Designing a minibinder for a YokE-like PH domain

How does a small helical protein grip a surface that mixes exposed aromatic rings, hydroxyl groups and positively charged lysines? Rings favor burial, while polar groups give up water readily only when offered another partner. This site, on a YokE-like PH domain-containing protein from Actinomycetota, poses both problems at once.

Target sequence: MALKPTMEGMNEAAAQFLEPGEELVTIGWASEKGTKFYYVALTGKRLLIIKLSTFYKVKGAESIPIEELEGVSIYEGFKYALPDAQLISSMVETSLYVKTKDGKKRAFRFARILGLDNKQVPVDIMETLKIGA

Starting binder, 91 residues: SVARVARAFRDALFDALVAYGFDPDNLDEFFADAAEGLKEMPPEDMPMNVGALFFRVPDDEERRRLFRKFMRDAGFDVDEADRILETVRNQ

Every structure and effect described here is computed, not measured. Each variant is made from and compared with the template, the best design so far, and its edits carry forward only if it improves on that template. Target residues are identified as such, and all others belong to the binder.

1. Asn90, in helix 5, grazes target Leu114. Is N90D better, worse or the same for binding? Result: Predicted to be about the same. Asp90 stays equally marginal, which may be why its charge is tolerated. Asp45 gains a hydrogen bond to the backbone of target Met1, without evident benefit.

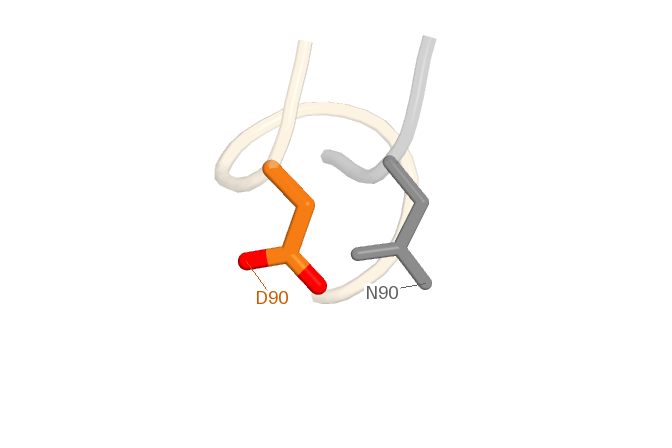
N90D, with the old side chain gray and the new one orange; target residues, blue in close-ups, are too distant to appear here. Only one of the repeated predictions is pictured each time, with dashes for its possible hydrogen bonds; the text goes by what most predictions agree on, which may be fewer bonds.

2. Met41, in a loop, rests against target Phe55. What does M41I mean for target engagement? Result: Much weaker predicted engagement. No reliable bound arrangement emerges. Isoleucine branches near the backbone and may suit this loop less well than flexible methionine.

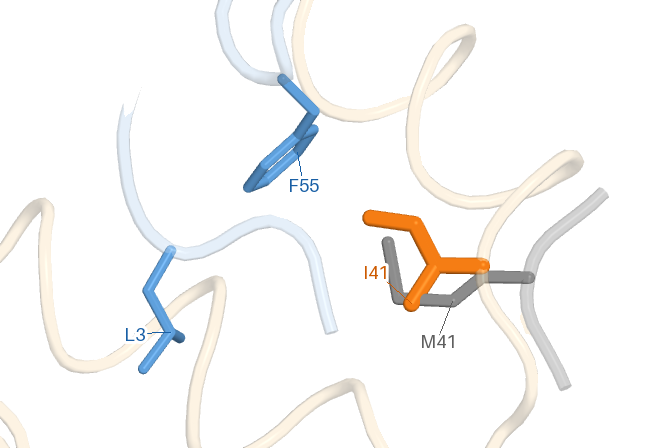
M41I beside target Leu3 and Phe55.

3. In helix 2, Glu29 brushes target Lys36, and Asp33 forms a salt bridge with target Lys59. Is binding lost with E29D+D33N? Result: Yes, predicted binding declines sharply. The binder has no convincing placement. Neutralizing Asp33 is a plausible cause, but the two edits are not separated.

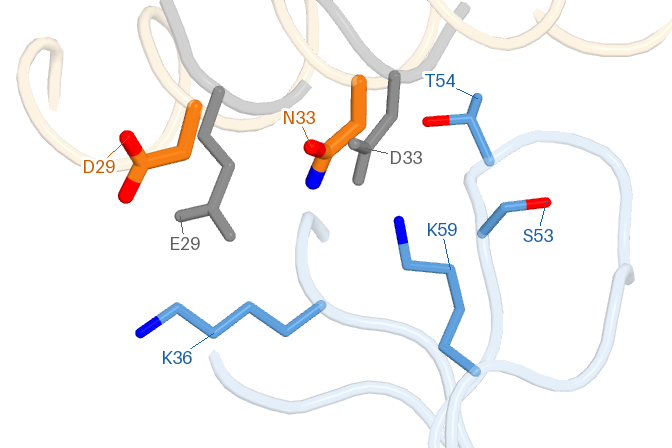
E29D+D33N with target Lys36, Ser53, Thr54 and Lys59.

4. Val50, in helix 3, just reaches target Phe55. Does binding get worse or better with V50L? Result: Most likely neither, as modelled. Leu50 also only skims the ring. Packing is lost between Phe30 and target Thr54 and between Leu38 and target Phe55, at no apparent net cost.

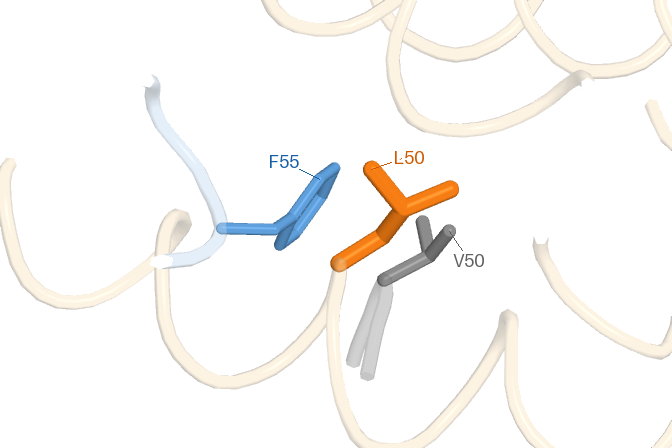
V50L near target Phe55.

5. Met41 lies against target Phe55, and Met48, in helix 3, against target Met1 and Ala2. Does M41I+M48L raise, lower or preserve binding? Result: It lowers predicted binding. Ile41 keeps the ring contact, but Leu48 scarcely reaches target Met1, and Phe30 loses its backbone hydrogen bond to target Thr54. The contacts do not explain why the pair fares less badly than M41I alone.

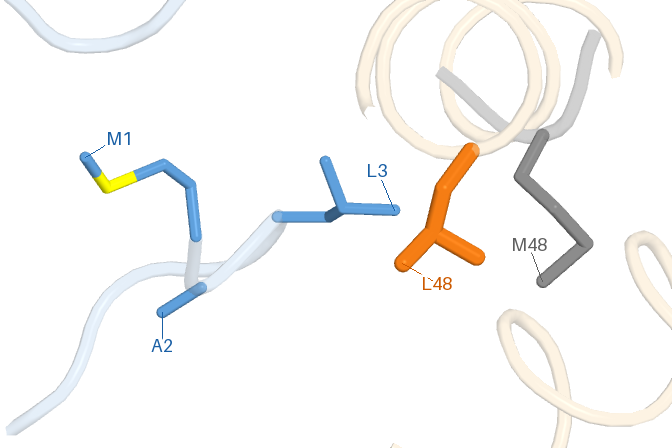
M48L with target Met1, Ala2 and Leu3.

6. Phe30, in helix 2, nestles among target Thr35, Phe37 and Thr54, its backbone hydrogen-bonded to the last. Asp33 pairs with target Lys59. What happens to binding with F30Q+D33H? Result: It is predicted to get much weaker. No dependable complex forms. Losing a large nonpolar ring and a negative charge together probably undermines this helix face, though neither edit's share is known.

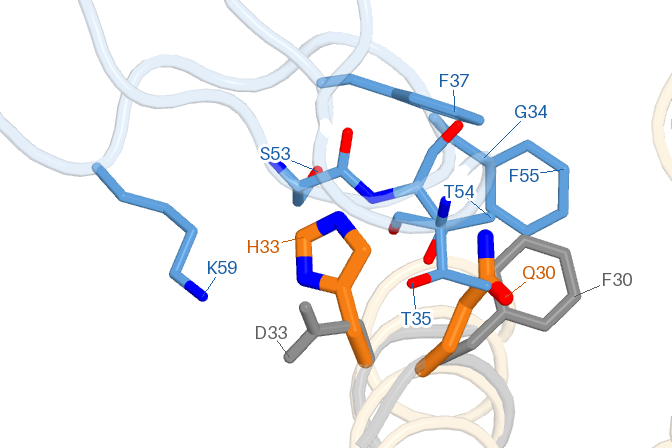
F30Q+D33H laid onto the earlier design's pose, with target residues including Thr35, Phe37, Thr54 and Lys59.

7. Val50 sits at the fringe of target Phe55. Is V50I better, worse or the same as the template? Result: Better in the prediction, and V50I joins the template. Ile50 still only grazes the ring, so contacts do not explain the gain. Since leucine brings no benefit, added bulk may help only when valine's branching near the backbone is kept.

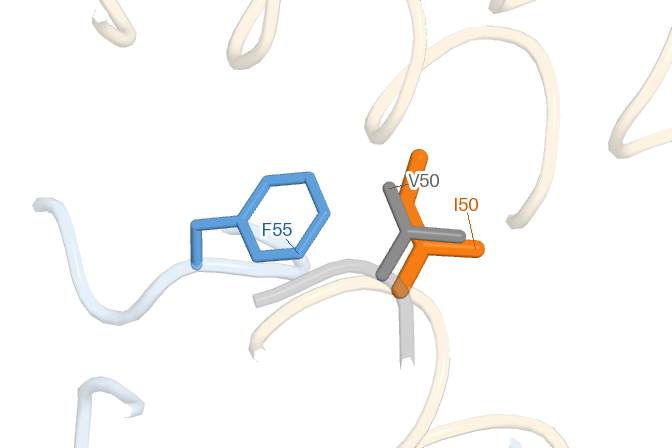
V50I near target Phe55.

8. Asn26, in helix 2, lightly touches target Lys33, Thr35 and Lys36. What is the consequence of N26D for engagement? Result: Probably no change in modelled engagement. Asp26 forms salt bridges with both lysines, while Leu53 loses its packing against target Phe37. Exposed charge pairs may gain little over contact with water.

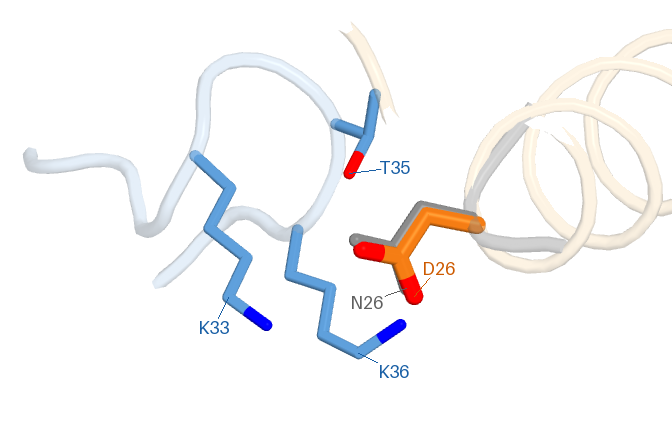
N26D with target Lys33, Thr35 and Lys36.

9. Asp33 pairs with target Lys59. Is binding lost with D33E? Result: Yes, computed binding declines. Glu33 keeps the salt bridge, so charge alone seems insufficient. The longer, more flexible side chain may be costlier to hold in place.

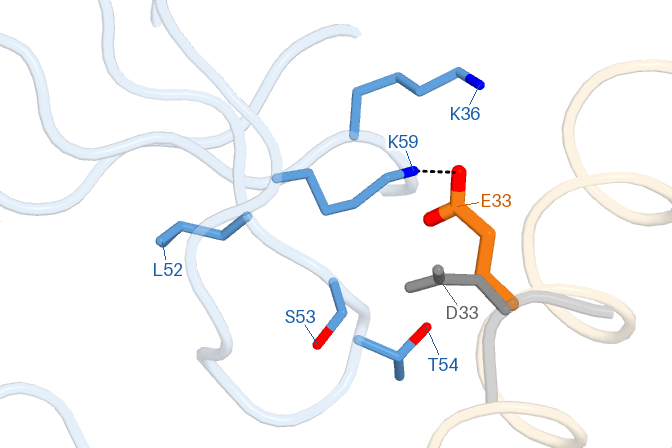
D33E with target Lys36, Leu52, Ser53, Thr54 and Lys59.

10. Asp33 offers its carboxylate to target Lys59. Does binding get worse or better with D33A? Result: Far worse, by prediction. The binder finds no trustworthy position. Alanine cannot form the salt bridge, and alongside D33E this suggests that both charge and length matter.

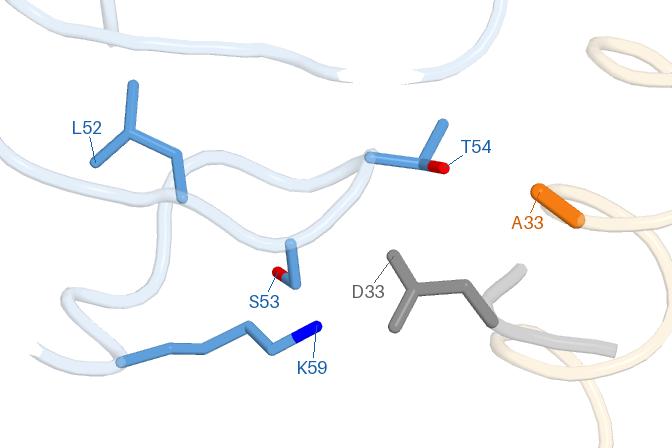
D33A with target Leu52, Ser53, Thr54 and Lys59.

11. Tyr20, in helix 1, brushes target Leu82, while Leu53, in helix 3, fits against target Phe37, Thr54 and Phe55. Does Y20E+L53Y raise, lower or preserve binding? Result: It lowers expected binding. Glu20 has no lasting target contact. Tyr53 keeps leucine's partners and hydrogen-bonds to the backbone of target Thr54, but Arg56 comes away from target Phe37, perhaps crowded by the new ring.

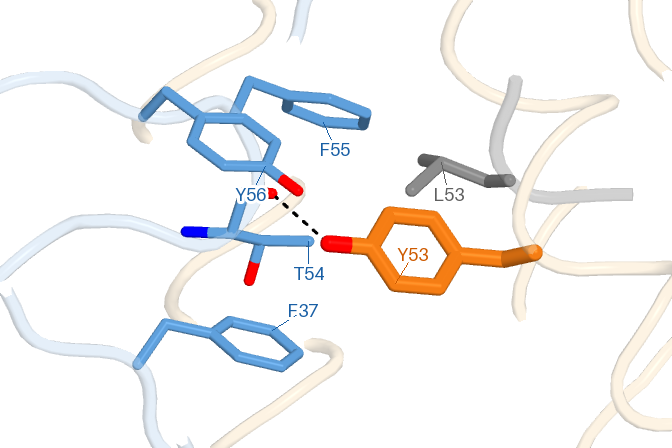
L53Y with target Phe37, Thr54, Phe55 and Tyr56.

12. Leu53 contacts target Phe37, Thr54 and Phe55. What happens if we go with L53Y alone? Result: Predicted binding gets weaker, so this edit is harmful even without Y20E. Tyr53 makes the same hydrogen bond, yet Arg56 again leaves target Phe37, and Phe30 leaves target Thr35. The ring's bulk probably disturbs its neighbors.

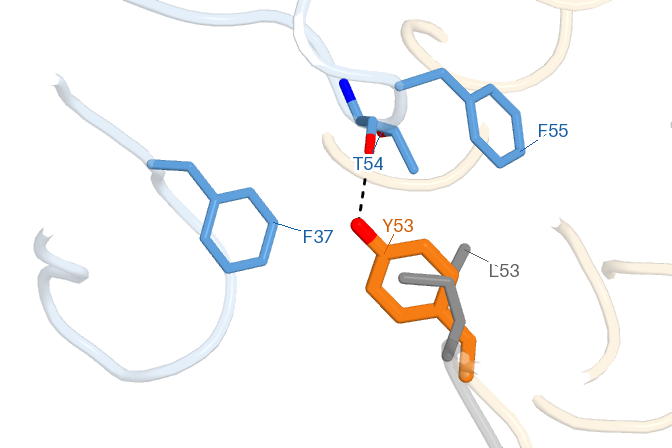
L53Y with target Phe37, Thr54 and Phe55.

13. Leu53 covers that same patch. Is L53F, a ring without the hydroxyl, better, worse or the same? Result: Far worse, as computed. The binder shifts, and Phe53 holds target Thr54 and Phe55 but not Phe37. Arg56 loses target Gly34 and Phe37, and Met48 loses target Met1. New packing by Asn26 on target Thr35 and Asp45 on target Met1 does not compensate. Rings seem to fit poorly here, with tyrosine's hydrogen bond perhaps limiting the damage.

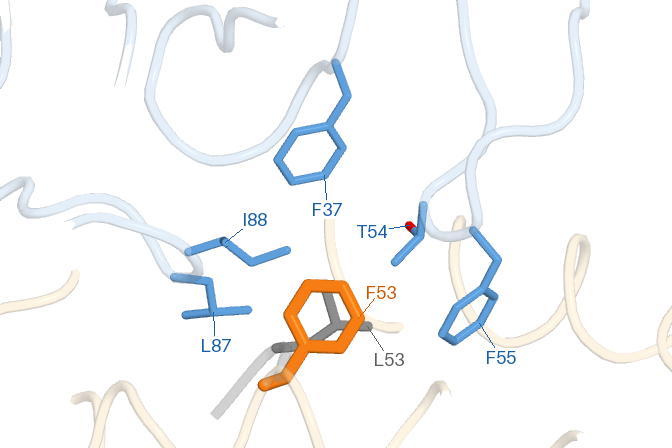
L53F with target Phe37, Thr54, Phe55, Leu87 and Ile88.

14. Asn26 skims target Lys33, Thr35 and Lys36. Arg56, in helix 3, leans on target Phe37 and hydrogen-bonds to the backbone of target Gly34. What does N26D+R56M do to engagement? Result: Stronger predicted engagement, and both edits join the template. Asp26 packs against target Thr35 and pairs with target Lys36, while Met56 hardly meets target Gly34. Since N26D alone is neutral, R56M appears to contribute, by itself or in combination, though its contacts do not show how.

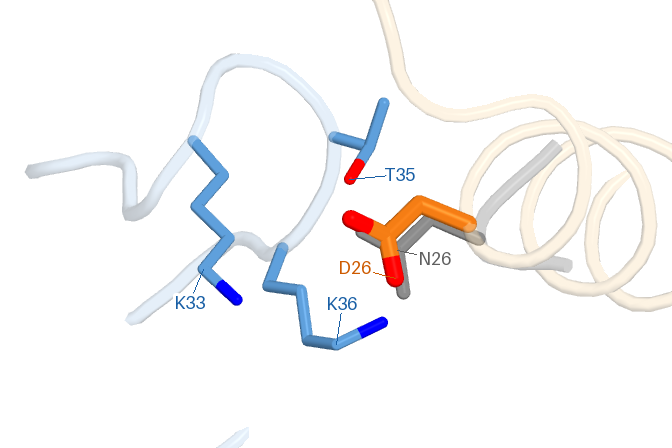
N26D with target Lys33, Thr35 and Lys36.

15. Ala34, in helix 2, sits against target Thr54 and Phe55. Is binding lost with A34E? Result: Yes, modelled binding falls steeply. No credible complex results. A snug spot for a methyl group probably cannot accommodate a long, charged side chain.

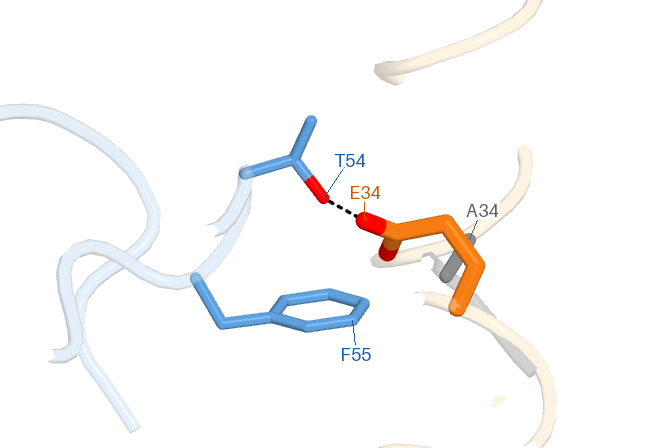
A34E with target Thr54 and Phe55.

16. Gln91, the binder's last residue, lies against target Ala2 and Lys4 and hydrogen-bonds to that alanine's backbone. Does binding get worse or better with Q91F? Result: Worse, the prediction suggests. Phe91 retains the packing but loses the hydrogen bond, which is the likely cost of replacing an amide with a nonpolar ring.

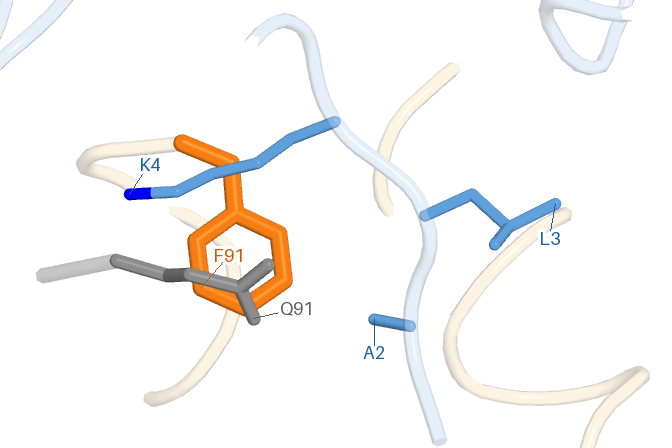
Q91F with target Ala2, Leu3 and Lys4, the old binder laid onto the new pose.

17. Tyr20 now grazes target Tyr80 and Ala81, and Met48 rests on target Met1 and Ala2. Does Y20L+M48L raise, lower or preserve binding? Result: It greatly lowers predicted binding. Leu20 makes no stable target contact, and Leu48 moves to target Leu3. Glu29 loses a salt bridge to target Lys36, and Gln91 its packing against target Ala2. A looser hold on the target's N-terminus may contribute, but neither edit is isolated.

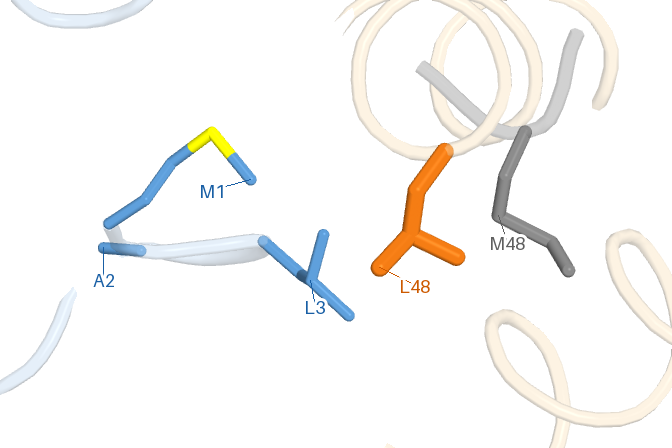
M48L with target Met1, Ala2 and Leu3.

18. Glu40, in helix 2, forms a salt bridge with target Lys57. What happens to binding with E40Q? Result: Very little; it is predicted to be roughly unchanged. Gln40 has no persistent target contact, while the backbone of Met56 gains a hydrogen bond to target Tyr80. The salt bridge seems dispensable, or its loss is offset.

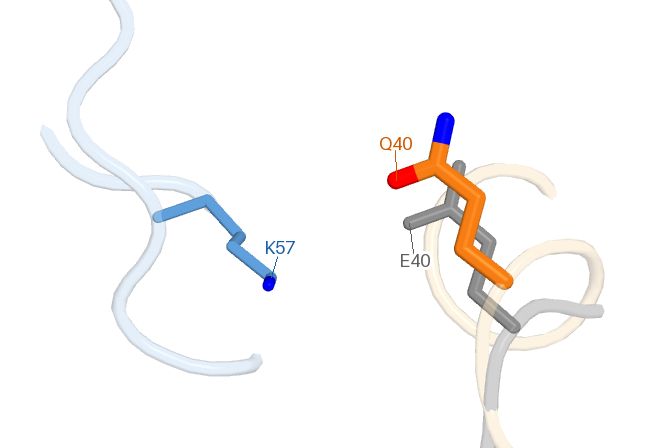
E40Q near target Lys57.

19. Gly37, in helix 2, makes only faint contact with target Phe55. Is G37D better, worse or the same? Result: Predicted to be better, and G37D joins the template. Asp37 hydrogen-bonds to target Ser53 and the backbone of target Thr54 and Phe55, and packs against target Phe55 and Lys57. These bonds to the target's loop probably outweigh the loss of Glu29's salt bridge to target Lys36 and of Leu53's packing against target Phe37 and Thr54. Replacing glycine may also steady the helix.

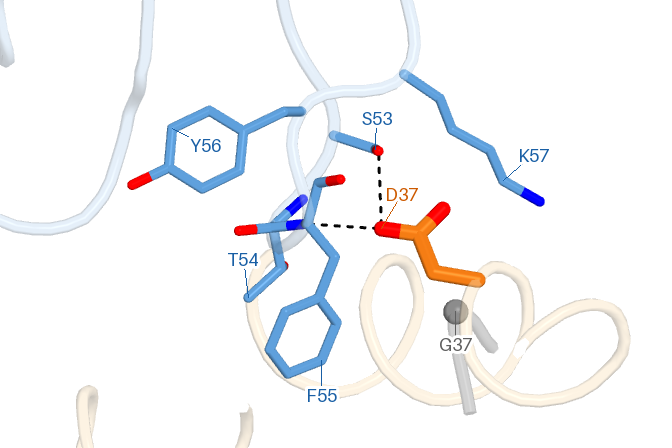
G37D with target Ser53, Thr54, Phe55, Tyr56 and Lys57.

The best design overall carries N26D+G37D+V50I+R56M. It is predicted to bind far better than the starting binder, with a confidently modelled interface.

Final sequence: SVARVARAFRDALFDALVAYGFDPDDLDEFFADAAEDLKEMPPEDMPMNIGALFFMVPDDEERRRLFRKFMRDAGFDVDEADRILETVRNQ

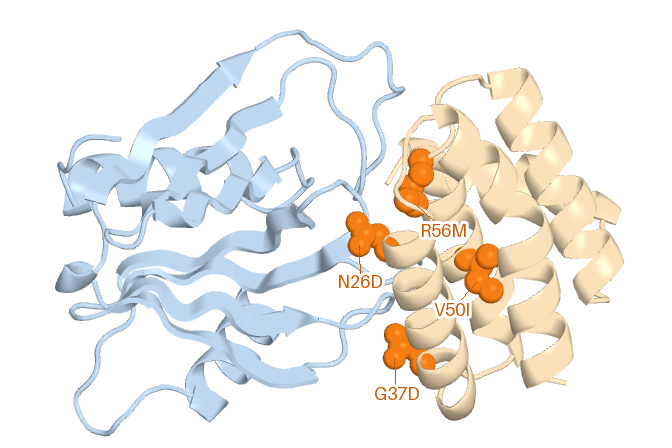
The whole final complex, target pale blue and binder pale orange, with side chains that differ from the start as orange spheres.

What does this target want from a binder? The predictions favor a helix laid along the target's loop from Ser53 to Lys57, with short acidic side chains at binder positions 33 and 37. Asp33 pairs with target Lys59, and Asp37 bonds to the loop's serine and backbone. Between them, small Ala34 allows a close approach, while Phe30 covers target Thr35, Phe37 and Thr54.

Around target Phe55, the favored design places nonaromatic, hydrophobic side chains: Leu38, Met41 and Leu53, with Ile50 at the edge. Met48, Asn49 and Gln91 hold the target's N-terminus through packing and, for the two amides, hydrogen bonds to its backbone. Asp26, facing target Lys36, is favored in company with Met56.

The predictions argue against lengthening or neutralizing Asp33, and against glutamate at 34, isoleucine at 41 and aromatic rings at 53 or 91. Both variants with leucine at 48 also fare worse, though each carries another edit. An extra contact is no guarantee of stronger predicted binding: salt bridges come and go at positions 26 and 40 with little effect, whereas at position 33 even the length of the acid matters.